Scientist: The target is the archaeal UPF0147 protein EYP44_01745, or possibly one domain of it: MPKRRRKERIEEYEERIRQALALLEVVSNDFMTPRNIRLAAKEAIKALKSSTTYAVRAADAISILDEISQDPNMPQHTRVRVWNIVSVLEGIRD

The starting design is this 74-residue minibinder: MSKIERLSEARSPEGIRRLFREPGFFREILIHFGPEPDPEEQRAQVAFLRELGLDEESIEEVFRVIRELLEEQQ

How does it sit?

Colleague: It lies against the target's loop from Phe31 to Pro34 and the adjoining helix. From binder helix 1, Ile4 and Glu5 touch target Met32. In helix 3, binder Ile31 and His32 cover target Pro34 and make backbone hydrogen bonds to target Arg35 and Arg38, respectively. Binder Phe33 and the helix 4 residues Glu41, Ala44, Gln45 and Phe48 surround target Phe31, and Glu41 also forms a salt bridge with target Arg38. All structures and binding effects here are predictions from modelled interfaces, not measurements.

Scientist: What does H32I do?

Colleague: Predicted affinity increases greatly, making this the working design. Histidine hydrogen-bonded to the backbone of target Met32. Isoleucine loses that bond but keeps target Thr33, Pro34 and Arg38, reaches Phe31, and adds a backbone hydrogen bond with Arg35. A more hydrophobic side chain probably suits this largely nonpolar loop.

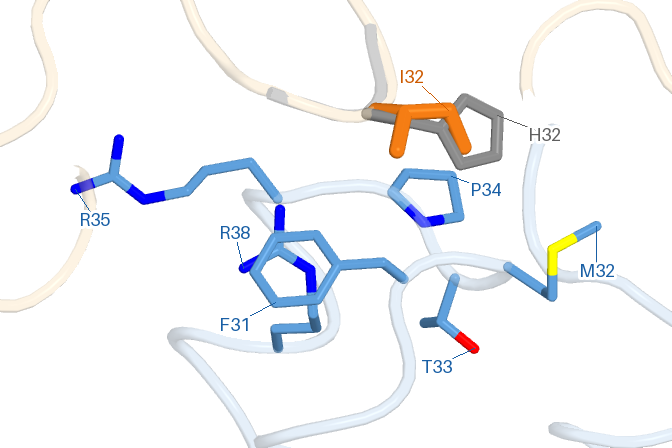
H32I beside target Phe31 to Arg35 and Arg38, with the old side chain gray, the new one orange and target residues blue. In every panel, a dashed line is a polar contact in that particular model; the discussion ignores those that don't recur across predictions.

Scientist: And I32W/E41W/A44L?

Colleague: Predicted binding is far weaker, with no reliable docked structure. Three interface side chains grow, and the binder's Glu41 charge disappears. Crowding around target Phe31 is plausible, but no single substitution can be blamed.

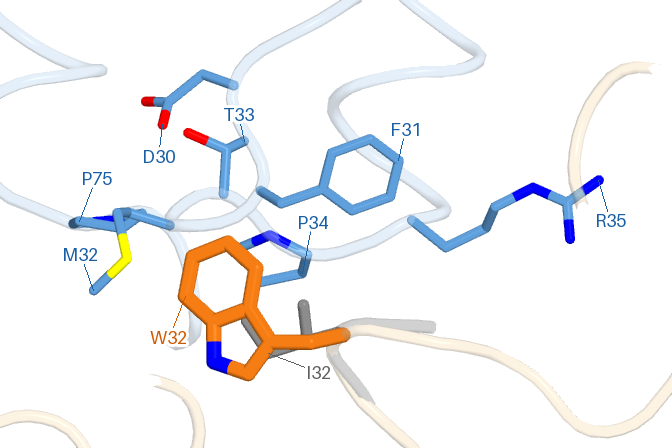
I32W, overlaid on the earlier pose, near target Asp30 to Arg35 and Pro75.

Scientist: What about I4Y in helix 1?

Colleague: It is predicted to be neutral and is not kept. Tyrosine retains isoleucine's contact with target Met32 and adds a hydrogen bond to the target's Phe31 backbone. Binder Glu5 and Glu41 each lose a packing contact, perhaps offsetting that gain.

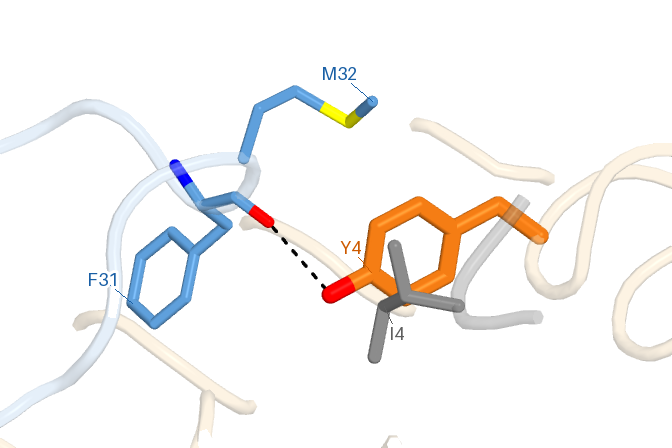
I4Y beside target Phe31 and Met32.

Scientist: How does I4Y/I32Y/Q42R/E60A fare?

Colleague: It comes out ahead in the prediction and becomes the working design. Binder Tyr4 hydrogen-bonds to target Phe31 and lies against both it and Met32, which binder Met1 now reaches too. Binder Tyr32 covers target Met32 to Pro34, giving up isoleucine's Phe31 contact and Arg35 bond. Binder positions 42 and 60, in helices 4 and 5, make no lasting contact. The two rings may complement the loop, though their contributions are not isolated.

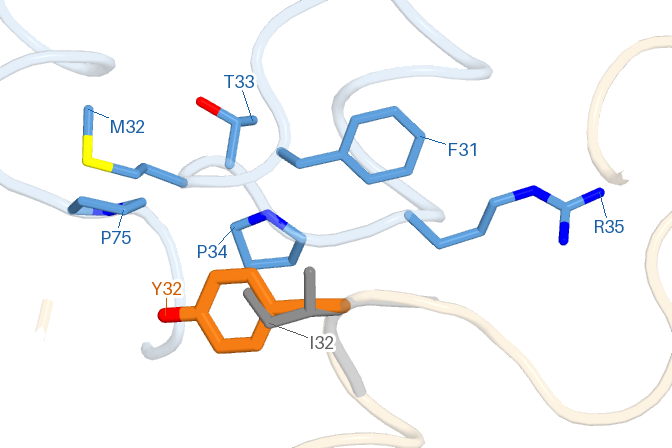
I32Y beside target Phe31 to Arg35 and Pro75.

Scientist: What happens with Y4W/D38E/E40L/Q45R?

Colleague: Predicted affinity decreases sharply. Binder Trp4 keeps target Met32 but loses tyrosine's packing and hydrogen bond with Phe31. Binder positions 38 and 40 lose faint contacts with target Arg35 and Lys42, while binder Arg45 still meets Phe31. Position 4 is a suspect, as is the added positive charge near a basic helix.

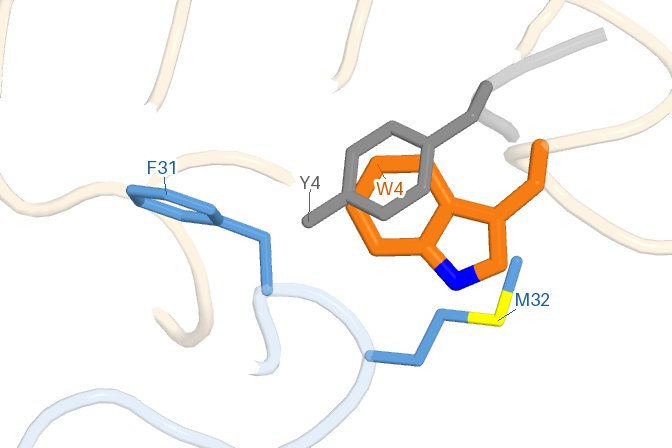
Y4W beside target Phe31 and Met32.

Scientist: And A44G in helix 4?

Colleague: That is predicted to be deleterious. Alanine's methyl group rests against target Phe31, whereas glycine only grazes it. Here the lost packing probably goes uncompensated, and glycine also tends to destabilize helices.

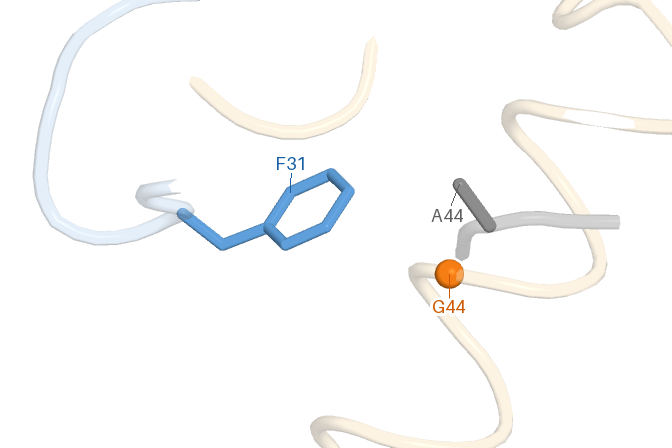
A44G beside target Phe31.

Scientist: What about M1Q/F33K/Q45M?

Colleague: The mutant falls far behind in the prediction, and its placement is uncertain. It removes the binder's N-terminal methionine from target Met32 and alters two neighbors of target Phe31. A lysine replacing a packed ring near the target's arginines could be costly, although the substitutions cannot be separated.

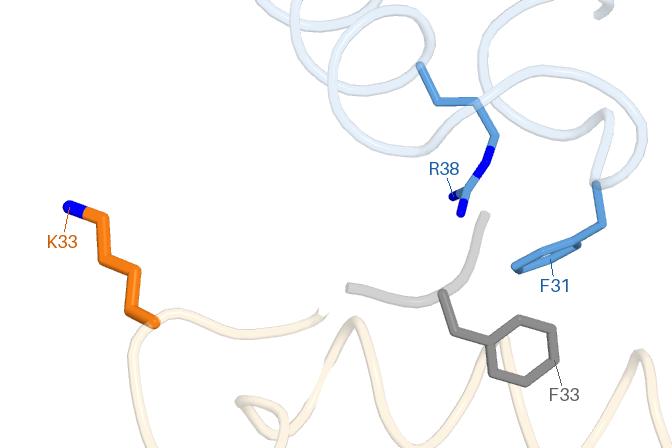
F33K, overlaid on the earlier pose, near target Phe31 and Arg38.

Scientist: How about I31L/Y32S/F48L?

Colleague: Predicted binding is much weaker, again without a trustworthy structure. Binder Ile31 and Tyr32 covered target Pro34, and binder Phe48 met target Phe31. Removing two rings and reshaping the isoleucine may leave too little matching surface.

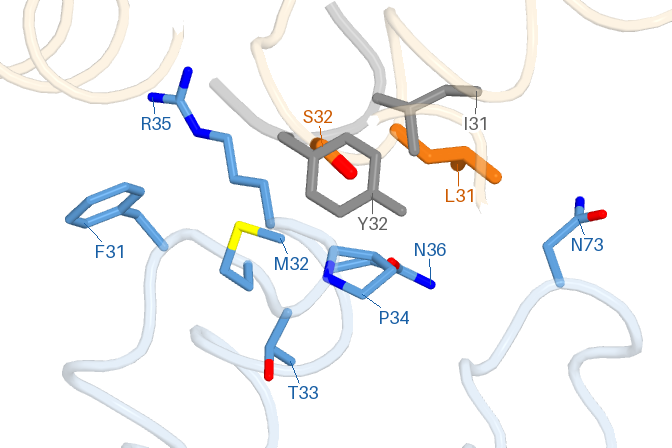
Y32S and I31L near target Phe31 to Asn36 and Asn73.

Scientist: And I16V in helix 2?

Colleague: Predicted affinity is essentially unchanged, so the working design stays. Neither side chain has a persistent contact with the target.

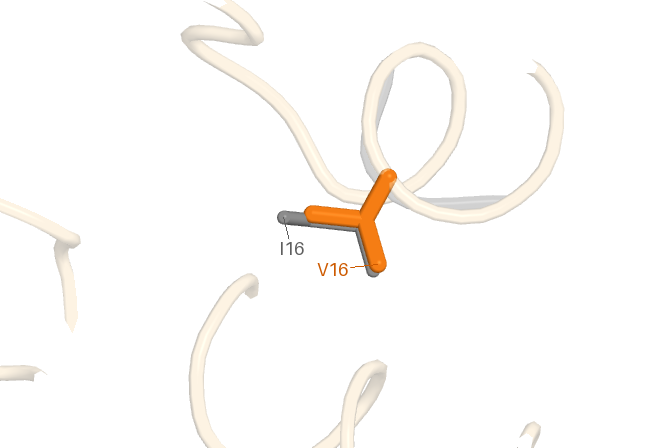
I16V, with no target residue close enough to draw.

Scientist: What does Y32M/E41Q/A44I give?

Colleague: A large decrease in predicted affinity, with no dependable binding mode. The binder loses its ring over the loop and the Glu41 charge that pairs with target Arg35 and Arg38 in the working design. It also adds bulk beside target Phe31. Any of these could contribute.

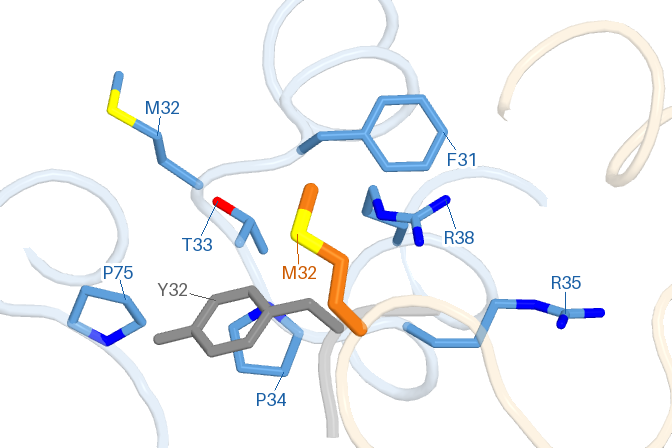
Y32M, overlaid on the earlier pose, near target Phe31 to Arg35, Arg38 and Pro75.

Scientist: And Y4P/A44G/L70D?

Colleague: It comes out behind in the prediction. Binder Pro4 loses tyrosine's hydrogen bond and, like Gly44, only brushes target Phe31. Binder position 70, in helix 5, stays off the interface. Thinner packing around Phe31 may explain the loss, despite new contacts from binder Glu5 and Phe48 to target Met32.

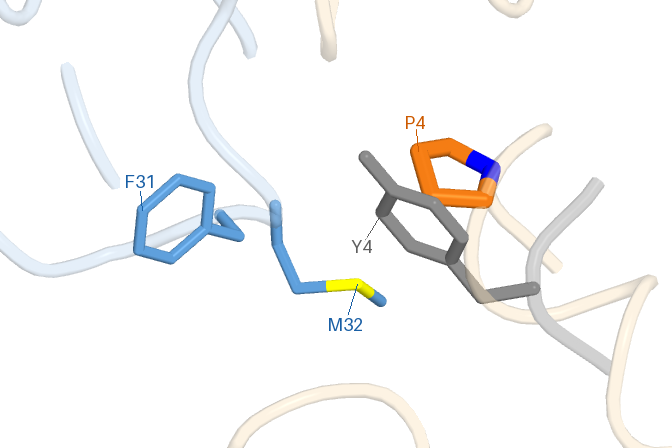
Y4P, with the old binder overlaid on the new pose, beside target Phe31 and Met32.

Scientist: What about Y4I/Y32M/G34A?

Colleague: That is predicted to be strongly deleterious, and the docking is unresolved. Both interface tyrosines go, and a binder loop glycine near target Arg35 gains a methyl group. Ile4 served in earlier designs, so the other substitutions or the combination may be responsible.

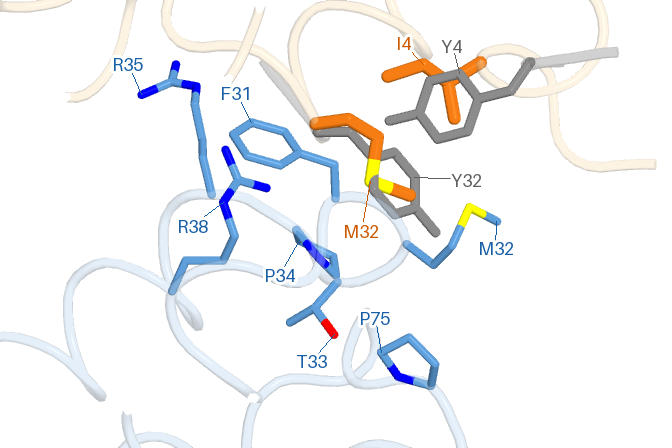
Y32M and Y4I near target Phe31 to Arg35, Arg38 and Pro75.

Scientist: And Y4W alone?

Colleague: Predicted binding is far weaker, so this substitution could account for the earlier tryptophan-4 mutant's decline. The indole touches target Met32 but loses tyrosine's contacts with Phe31, and binder Met1 leaves Met32. Isoleucine managed without the hydrogen bond, so tryptophan's size or shape probably matters too.

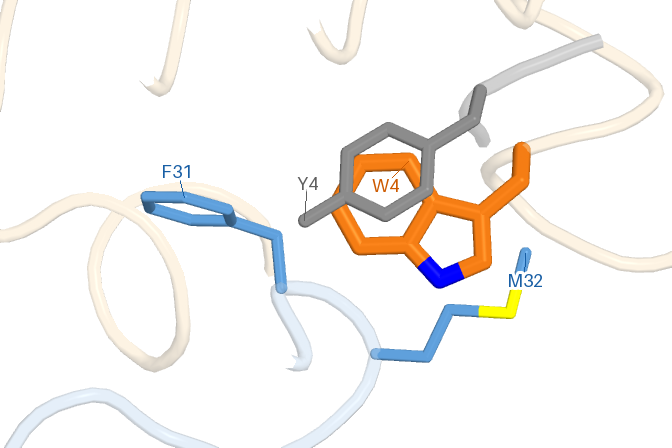
Y4W next to target Phe31 and Met32.

Scientist: How does Y32I/D38E/E41R/A44L do?

Colleague: Predicted affinity drops steeply, and no convincing complex emerges. Binder Ile32 was favorable earlier, which points toward the other substitutions. Binder Arg41 would put positive charge against target Arg35 and Arg38, and Leu44 might crowd target Phe31.

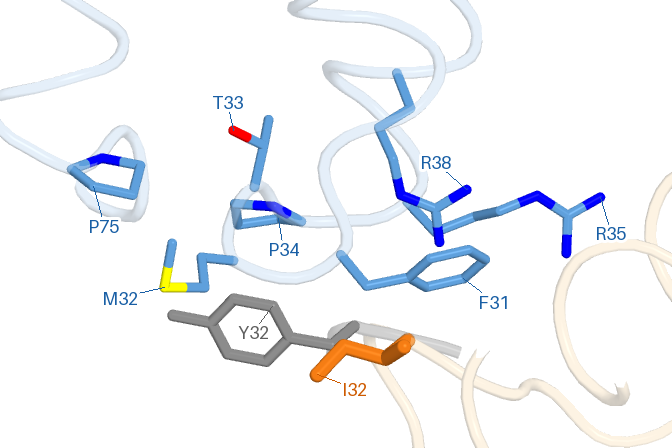
Y32I, overlaid on the earlier pose, near target Phe31 to Arg35, Arg38 and Pro75.

Scientist: What about I16V/A44G/Q45I?

Colleague: Predicted binding is stronger, and this becomes the working design. Binder Ile45 replaces a polar glutamine against target Phe31, Gly44 scarcely reaches that ring, and binder Phe48 gains target Met32. Separately, I16V was neutral and A44G deleterious in the predictions. That suggests isoleucine's hydrophobic packing drives the gain, perhaps helped by the room glycine leaves.

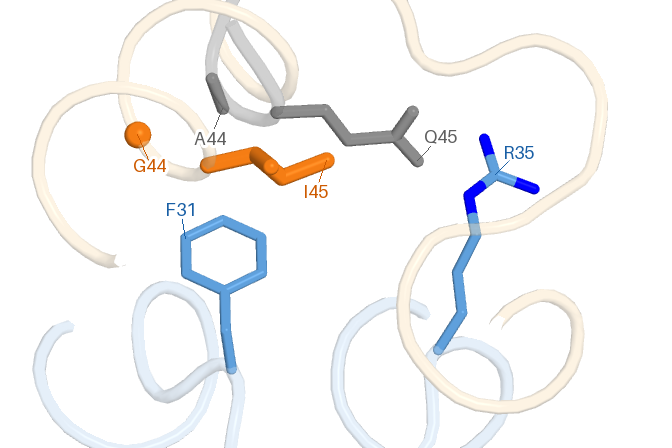
Q45I and A44G near target Phe31 and Arg35.

Scientist: And L7F/G44A/R64A?

Colleague: It lands far behind in the prediction. Binder Ala44 regains target Phe31, but binder Glu41 loses its salt bridge to target Arg38, and Phe48 loses target Met32. Binder positions 7 and 64, in helices 1 and 5, make no sustained contact. Alanine may fit poorly beside Ile45, or Phe7 may shift the helices; the contacts do not settle it.

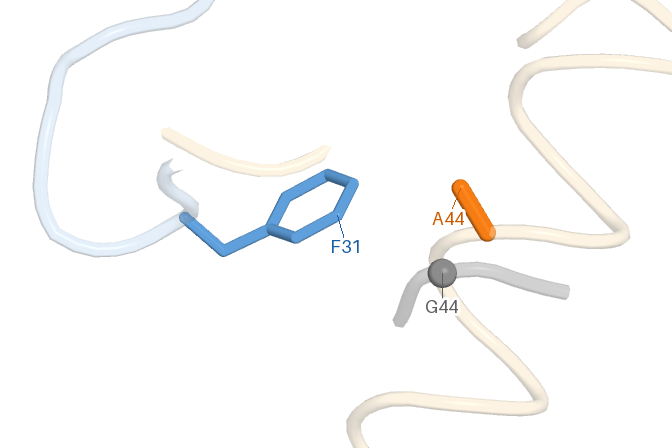
G44A beside target Phe31.

Scientist: What does Y4F/G34A/E41D do?

Colleague: Predicted affinity decreases. Binder Phe4 keeps target Met32 but lacks the hydroxyl to bond with the Phe31 backbone. The shorter binder Asp41 pairs with target Arg38 but no longer Arg35, which Ala34 only skims. Those losses may outweigh a new backbone hydrogen bond from binder Leu30 to Arg35.

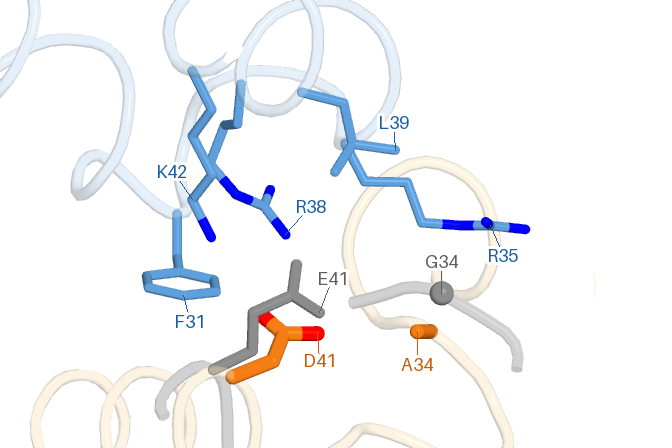
E41D and G34A near target Phe31, Arg35, Arg38, Leu39 and Lys42.

Scientist: And I31Q/Y32R/F33Y/D38S?

Colleague: Predicted binding is much weaker, with no well-defined arrangement. Polar and charged side chains replace the binder's Ile31 and Tyr32 over target Pro34, and an acidic loop residue is removed. Less hydrophobic cover and more positive charge probably suit this site poorly.

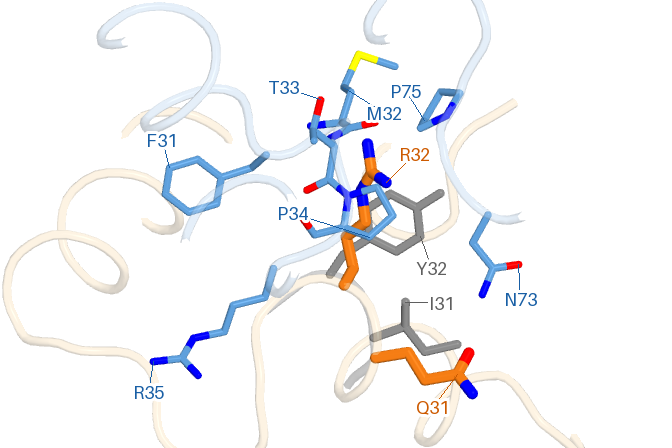
Y32R and I31Q, overlaid on the earlier pose, near target Phe31 to Arg35, Asn73 and Pro75.

Scientist: Which design is best overall?

Colleague: The one carrying I4Y/I16V/H32Y/Q42R/A44G/Q45I/E60A. Its predicted binding is far stronger than the starting design's, and its interface is modelled with confidence.

Its sequence is: MSKYERLSEARSPEGVRRLFREPGFFREILIYFGPEPDPEERRGIVAFLRELGLDEESIAEVFRVIRELLEEQQ

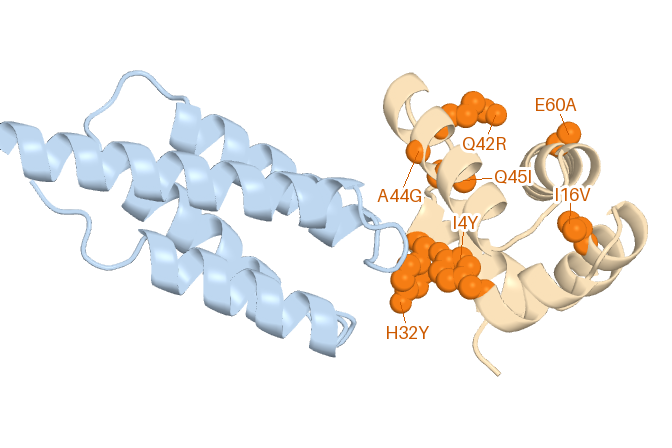
The whole final complex, with the target pale blue, the binder pale orange and side chains differing from the start as orange spheres.

Scientist: So what does this target want from a binder?

Colleague: The predictions favor hydrophobic cover for its Phe31 to Pro34 loop and negative charge beside its arginines. On the binder, that means Ile31 and a tyrosine or isoleucine at 32 over target Pro34, with Ile45 and Phe48 against target Phe31. Binder Tyr4 touches target Met32 and bonds to the loop's backbone, while Glu41 is long enough to reach both target Arg35 and Arg38. Binder position 44 is best kept small, with glycine favored only in the mutant that also introduced Ile45.

The predictions clearly disfavor tryptophan at binder position 4. They also argue against bulk at 44, strongly polar replacements at 31 to 33, and losing the acid at 41, although those warnings rest on mutants with several substitutions.